Q: The target is an SsgA family sporulation/cell division regulator from Actinomycetes.

Target sequence: MGHLARQTALPQAHDPRPQGGWDKSWYQVHTDIFEASFLPNGLMDLDVVCNAHVLVHLPDGSQWSATVFTITEVERLMVSGPGSDEALGGAYFRVPDALIVRNPGIDNITQVIARLIETDTFADIFQRLNECPRA

Starting nanobody, numbered sequentially along the chain: QVQLVESGGGLVQAGGSLRLSCVVSGSVSSNNPMGWYRQAPGKQRELVAAIASFVNTNYVDSVKGRFTISKDNAKKTVYLQMNSLKPEDTADYFCNLFRGSRRDTDVWGQGTQVTVSS

Co-folded model of the target and the binder:
């Protein structure tokens, strides 16, 4: 009987990954506890994203931002990235509101953000961008 | 109230260069990403370049190596340096401030025309 499931083997209606999609060259993700917009550095495969600016909207209307890097991307930027000359040839890395992750990919970064929210550490890393509008 | 005003467009020969400027007025965080989009007649608006920080930029493949996006936070200005221009780069160029939300709409400038003659 699995004929329809196989023919429609796109993500099931309950794909374990958050639902996402491209909008104006931004990758949008909706989860049950936040919405996130990703601007990857370069147009790259979502599974290998290693440098992304992230905007997060929480249910209370607040908007937050951080930049997420993998360890290897930080090293690449220190060696030959923009601004390395100003940083003593890459002796240090300084990007405000940086979150460092071990593994690349939009799914991994989304899970990390969810965990930060769950553990009440989100605001230690992400910068608030707006006052929440009051009704 | 945030407003974006583009300048620097014009007519240029193929192989030439132009520098577009987008001045931001109003109260806005420097952490909101900004970008340049373009629209040729009869075509959809497409991303050209975006910048969140000096270490996070994005370019459409057709302009990589030729165009450079940058920000000057002190002047509240985003630039697009356009080198090695081709006739297919002819379009209206629009500055965009991305808000990344169903609730907050992006801010757009009025546009500046770039025409590249062969």
């Amino acid at each position: 009987m699995g004929h329809l499931a196989r023919q429609t083997a796109l993500p099931q209606a309950h794909d374990p990954r958050p639902q996402g999609g491209w909008d104006k060259s931004w990758y949008q993700v909706h989860t049950d506890i936040f919405e996130a917009s990703f601007l990857p550095n370069g147009l790259m495969d979502l599974d290998v994203v290693c440098n992304a600016h992230v905007l997060v909207h929480l249910p209370d209307g607040s908007q937050w931002s951080a930049t997420v890097f993998t360890i290897t991307e930080v090293e690449r930027l220190m060696v030959s990235g923009p601004g390395s000359d100003e940083a003593l040839g890459g002796a240090y890395f300084r990007v405000p509101d940086a979150l460092i992750v071990r593994n690349p990919g939009i799914d991994n970064i989304t899970q990390v953000i969810a965990r930060l929210i769950e553990t009440d550490t989100f605001a230690d890393i992400f910068q608030r961008l707006n006052e929440c509008p009051r009704a | 109230q945030v407003q974006l005003v583009e300048s620097g467009g014009g007519l240029v020969q193929a192989g030439g260069s132009l520098r577009l400027s987008c001045v931001v007025s109003g109260s806005v965080s420097s952490n909101n990403p900004m970008g340049w989009y373009r629209q040729a007649p009869g075509k959809q608006r497409e991303l050209v370049a975006a910048i969140a920080s000096f270490v996070n930029t994005n370019y459409v493949d057709s302009v990589k190596g030729r165009f450079t996006i940058s920000k000057d936070n002190a002047k509240k200005t985003v630039y697009l340096q356009m080198n090695s221009l081709k006739p297919e780069d002819t379009a209206d160029y629009f500055c965009n401030l991305f808000r990344g939300s169903r609730r907050d709409t992006d801010v757009w400038g009025q546009g500046t025309q770039v025409t590249v003659s062969s």

All structures and changes in binding here are computational predictions, and none has been checked by measurement.

What does the binder mutant F54S+F98Y+R102L do?

A: It ranks higher than the start and becomes the working design. In CDR3, Y98 keeps the phenylalanine's packing against target W26, S37 and L55, adds K24, and hydrogen bonds to Q28 and S37. L102 trades a salt bridge with target E35 for packing on H30 and E35. In CDR2, S54 largely lets go of target P82, and elsewhere binder N31 loses its bond to target D97. The tyrosine hydroxyl plausibly suits the polar rim of this patch, but no replacement is isolated.

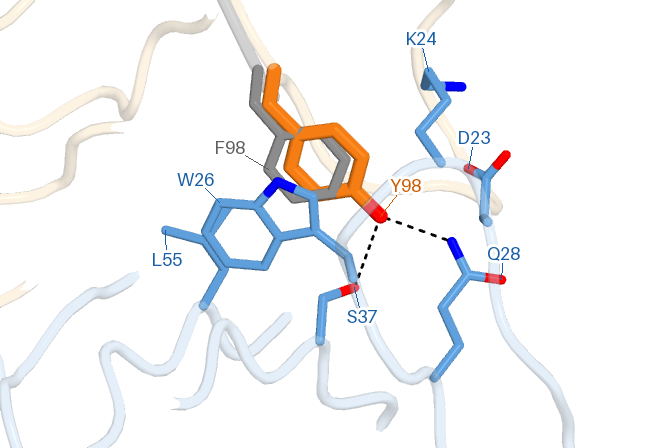
F98Y beside target W26, Q28, S37 and L55, with the old side chain gray, the new one orange and target residues blue. Here and below, any dashes link polar atoms that lie close in one sampled model; the text follows the consensus of the predictions, so the two can differ.

Q: How does N56Q+T57L+D106Y compare with that?

A: It ranks far lower. In the working design, binder N56 hydrogen bonds to target L39 and N51, the binder's T57 backbone bonds to target N41 and G42, and CDR3 residue D106 forms a salt bridge with target K24. Tyrosine cannot supply that charge, but the mutant has no reliable pose, so what actually breaks is unclear.

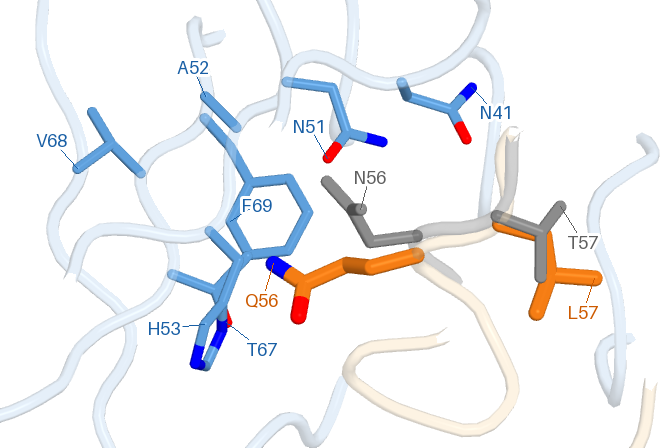
N56Q+T57L laid onto the earlier design's pose, near target N41, N51 and H53.

Q: What about G100E+L102Y+D104I in CDR3?

A: This mutant is a poorer predicted binder. The pose shifts, position 102 leaves target H30 and E35, and binder R99 loses its backbone bond to target H57. E100 and Y102 only graze the target, and I104 finds no lasting partner, so the loop seems to get little in return.

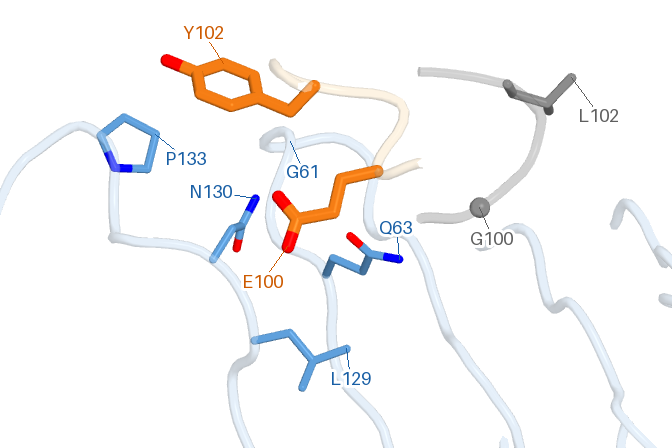
L102Y+G100E near target G61, Q63 and N130, with the old binder laid onto the new pose.

Q: And S29R+G100Y+L102E?

A: It is predicted to be strongly deleterious. R29 in CDR1 rests on target L129, while Y100 bonds to target E35 and lies against L55 and H57. However, the binder moves, E102 has no steady contact, and binder Y98 and R99 lose their respective packing on target S37 and bond to target H57. Glutamate may be unwelcome where leucine sat against the target's acidic E35.

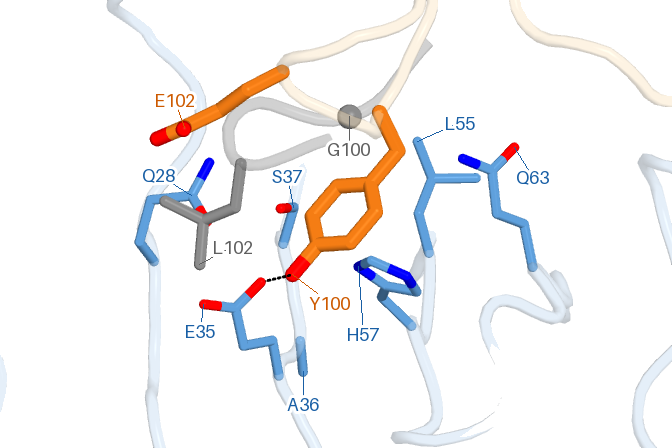
G100Y+L102E with target E35, S37, L55 and H57.

Q: What happens with A50T+S101T?

A: The pair is expected to hurt. A50 in CDR2 sits against target L39, which the branched threonine only brushes. In CDR3, T101 exchanges a hydrogen bond to target Q28 for packing on E35 and H57. Binder N31 regains target D97, but binder T57 loses its backbone bond to target G42. Either replacement could be responsible.

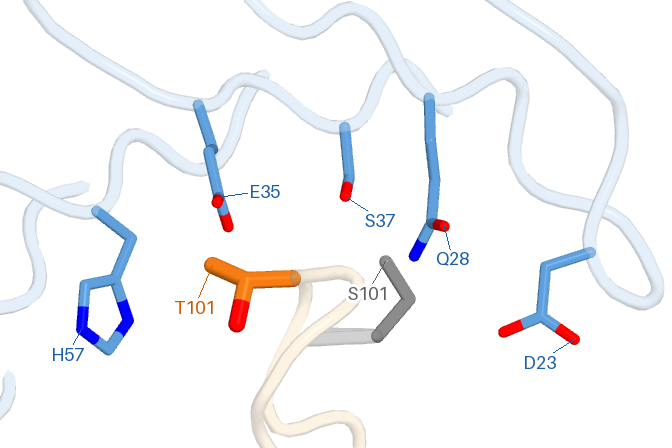
S101T among target Q28, E35 and H57.

Q: What does T57Q do alone?

A: It is predicted to be neutral and is not kept. This CDR2 position bonds to target N41 and G42 through its backbone, which glutamine does equally well. New CDR3 contacts, from G100 to target S37 and from S101 to target H57, bring no evident benefit.

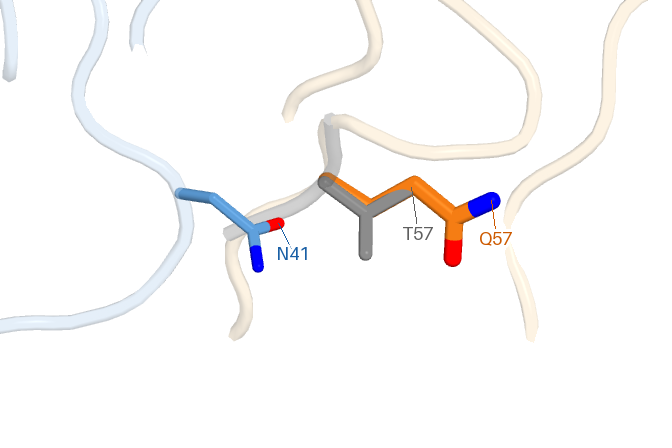
T57Q next to target N41.

Q: How does S54D+S101E+D106Y fare?

A: It is expected to be a much weaker binder. D54 stays at the fringe of target P82, E101 gives up the bond to target Q28, and Y106 rests on target W22 in place of the K24 salt bridge. The pose shifts, and binder R99 again loses its bond to target H57. Both mutants carrying D106Y fall steeply, which suggests that the salt bridge matters, though neither isolates it.

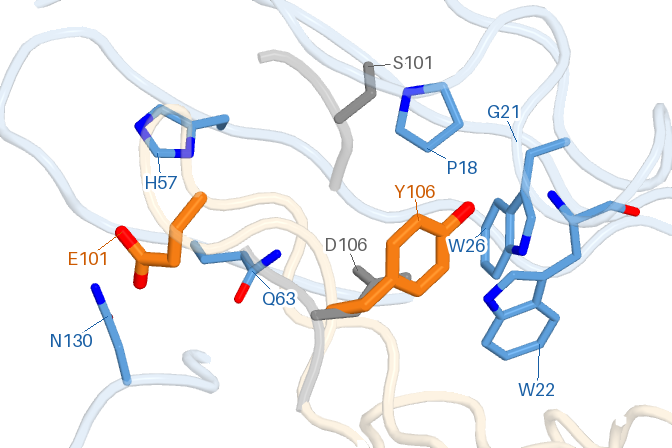
S101E+D106Y near target W22, H57 and Q63, with the old binder laid onto the new pose.

Q: What is the prediction for P33W+N56V?

A: It ranks lower. P33 in CDR1 nestles against target W26, H53 and L55. Tryptophan keeps those partners, reaches further along the strands and bonds to H53, but the binder shifts, losing framework Y37's packing on target K24 and R99's bond to target H57. V56 also lacks asparagine's hydrogen bonds to target L39 and N51. Wider contact at one position can come with losses elsewhere.

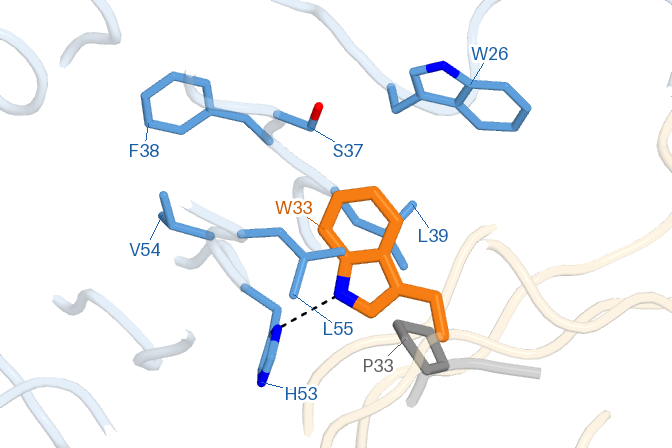
P33W against target W26, L39, H53 and L55.

Q: And the single replacement R99N?

A: The ranking is about the same, so R99 stays. The backbone of this CDR3 residue bonds to target H57 and Q63 with either side chain, which probably explains the tolerance. Asparagine adds a bond to target Q63 and binder Y37 gains one to target K24, while binder Y98 loses its bond to target S37.

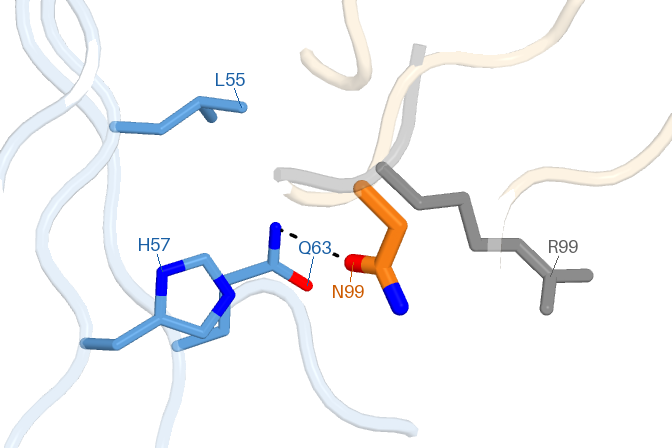
R99N with target L55, H57 and Q63.

Q: What about A52R+Y98N+D104N?

A: This is a far poorer predicted binder, and it cannot be placed on the target with confidence. In the working design, A52 in CDR2 lies against target H53, Y98 covers target W26 and L55, and D104 just skims target Q63. Crowding by arginine and loss of the aromatic ring are both reasonable guesses.

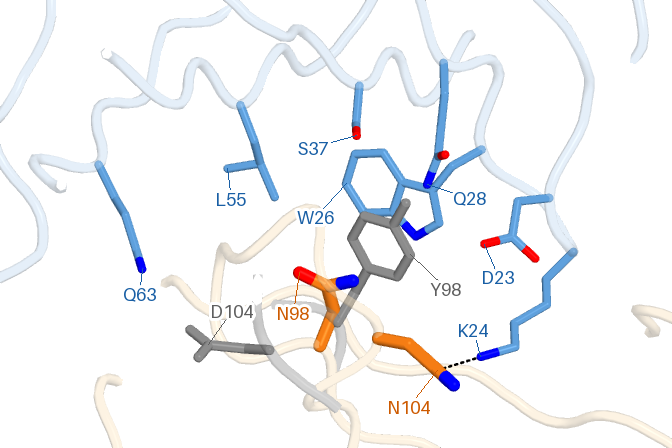
Y98N+D104N with target W26, Q28, L55 and Q63.

Q: How does P33L+N56Y do?

A: It is predicted to be deleterious. L33 keeps target W26 and H53 but loses L55. Y56 retains the bond to the target's L39 backbone and spreads over N51, A52, H53 and T67. As the pose shifts, binder V55 gains target F93 and V95, but CDR2 backbone bonds to target N51 and G42 disappear, as does binder Y37's packing on target K24. The two replacements cannot be judged separately here.

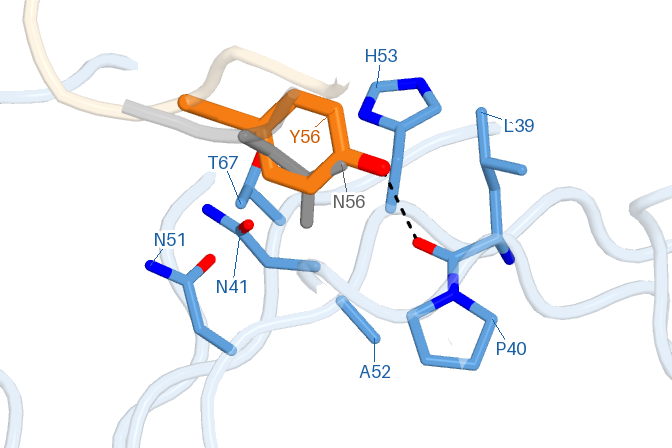
N56Y beside target L39, N51, H53 and T67.

Q: What does P33F do by itself?

A: It ranks lower. The ring keeps target W26, H53 and L55 and adds V54 and S65, yet binder Y37 comes off target K24, and binder N56 moves from target N41 toward H53. Every larger residue tried at 33 comes with that Y37 loss, so compact proline may let the neighbouring framework sit closer.

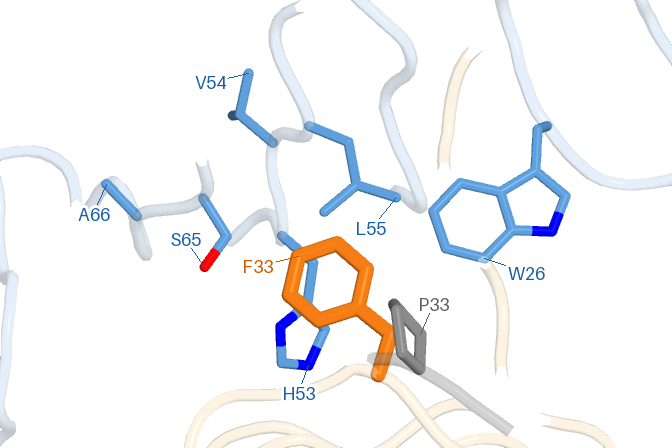
P33F against target W26, H53, V54, L55 and S65.

Q: And A50K?

A: It is expected to hurt badly, and no dependable pose emerges. Alanine's methyl group touches the hydrophobic target L39, where a long, charged lysine probably has no room. Together with the threonine mutant, this suggests that position 50 suits a small side chain.

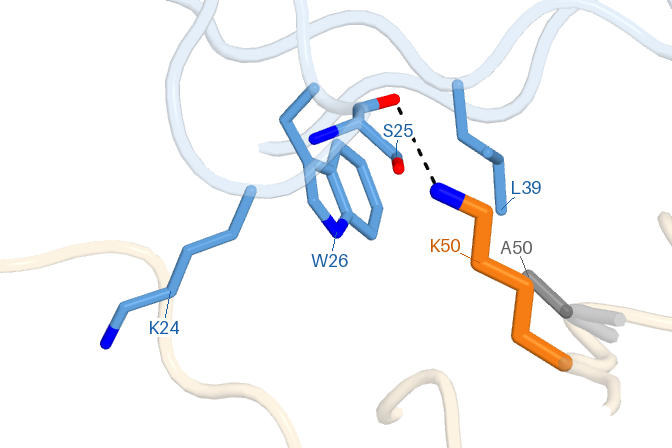
A50K near target K24, S25, W26 and L39.

Q: What comes of S54D+V55I in CDR2?

A: The mutant is predicted to be neutral and is set aside. Position 54 goes from a faint contact with target P82 to none that persists. I55 keeps target F69 and swaps L77 for P82, without valine's backbone bond to N51. Binder N56 loses packing on target N41, and binder Y98 its bond to target S37. The contacts do not explain why these losses cost so little.

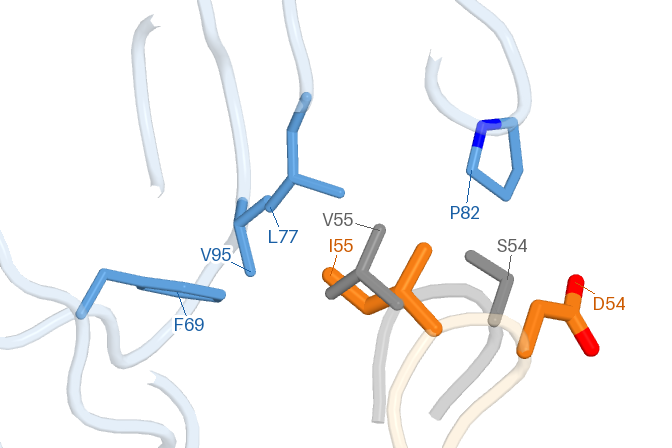
V55I+S54D with target F69, L77, P82 and V95.

Q: How about A52N+S54F+Y98H?

A: It ranks far lower, with no trustworthy pose to inspect. S54F restores the starting residue, while asparagine adds polar bulk beside target H53 and histidine offers target W26 and L55 a smaller, more polar ring. Both mutants that change binder 52 and 98 together drop sharply, leaving each position's share unknown.

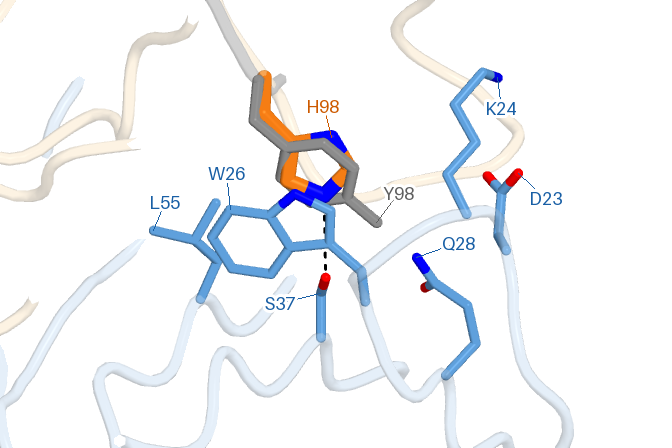
Y98H among target W26, Q28, S37 and L55.

Q: What does T57Q+N58A give?

A: It is a better predicted binder and becomes the working design. Q57 preserves the backbone bonds to target N41 and G42. Its CDR2 neighbour A58 gives up hydrogen bonds to the target's P40 and G42 backbone and rests on L43. Binder G100 and S101 gain the same contacts as with T57Q alone. Since that replacement is neutral, the gain points to N58A, at least alongside Q57. A small nonpolar group may fit this target loop at less cost than an amide that must shed water.

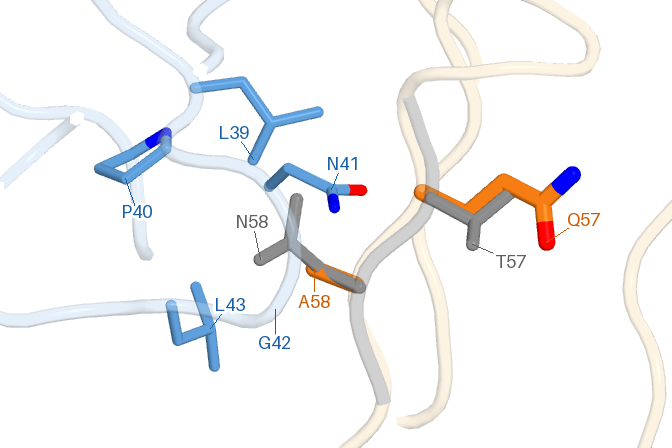
N58A+T57Q along target P40, N41, G42 and L43.

Q: And N56W on that background?

A: It ranks higher and is carried forward. Tryptophan gives up the bond to the target's L39 backbone but still bonds to N51, and it lies across target L39, N41, A52, H53, T67 and F69. Binder N31 gains packing on target Q127. The broad ring, with its hydrogen bond donor, apparently outweighs the loss of binder A50's packing on target L39 and of backbone bonds from binder N31 and V55 to target H53 and N51. The earlier tyrosine covers similar ground, but P33L may mask any benefit.

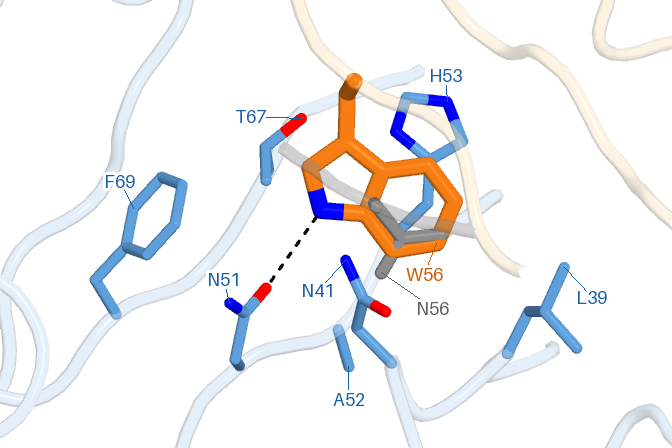
N56W across target L39, N41, N51, H53, T67 and F69.

Q: What happens with S29V+A58P+L102P?

A: This mutant is expected to be a much weaker binder and is dropped. V29 leaves target L129, P58 touches target L39 and N41, and P102 loses target H30 and scarcely reaches E35. In the shifted pose, binder N32 gains a bond to target Q63, but binder N31, P33 and Q57 lose contacts with target Q127, H53 and N41, respectively. The prolines may distort their loops by restricting the backbone.

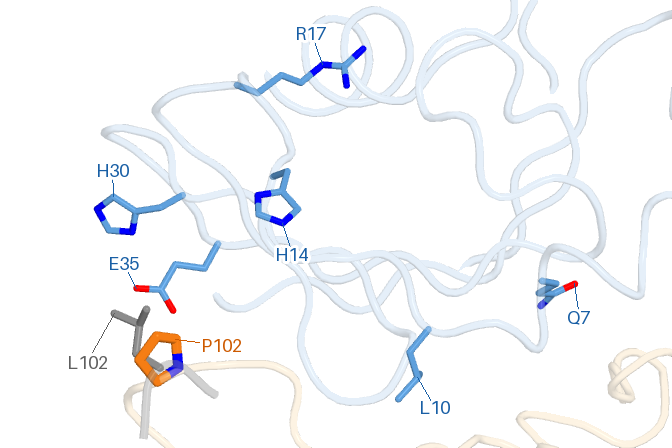
L102P with target H14, R17, H30 and E35.

Q: Which design comes out best overall?

A: The one carrying F54S+N56W+T57Q+N58A+F98Y+R102L. It ranks far higher than the start, and its interface is predicted with confidence.

Its sequence: QVQLVESGGGLVQAGGSLRLSCVVSGSVSSNNPMGWYRQAPGKQRELVAAIASSVWQAYVDSVKGRFTISKDNAKKTVYLQMNSLKPEDTADYFCNLYRGSLRDTDVWGQGTQVTVSS

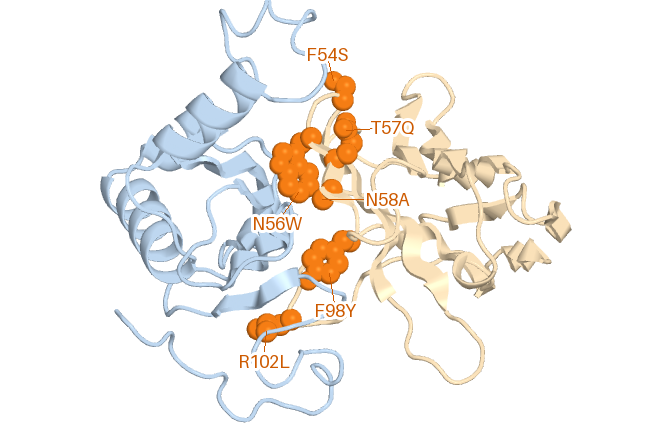
The final complex, with the target pale blue, the binder pale orange and side chains that differ from the start as orange spheres.

Q: What does this target want from a binder?

A: The predictions favor aromatic side chains that cover the target's strands and also offer a hydrogen bond. The clearest case is binder W56, spanning target L39, H53 and F69 while bonding to N51. Binder Y98 does likewise on target W26 and L55, bonding to Q28, although its support comes from combined replacements. The same caution applies to leucine at 102, against target H30 and E35, and aspartate at 106, paired with target K24.

Around these, compact binder residues are favored: proline at 33, alanine at 50 and 58, and probably alanine at 52. Binder positions 57 and 99 work through their backbones and tolerate the amide side chains tried, while 54 makes little contact.

The predictions argue against bulk at 33 and a long, charged residue at 50. Less directly, they disfavor enlarging G100, putting glutamate at 100 to 102, or adding prolines at 58 and 102. Extra contacts tend not to pay when they shift the binder and cost it the backbone bond to target H57 or the framework packing on target K24.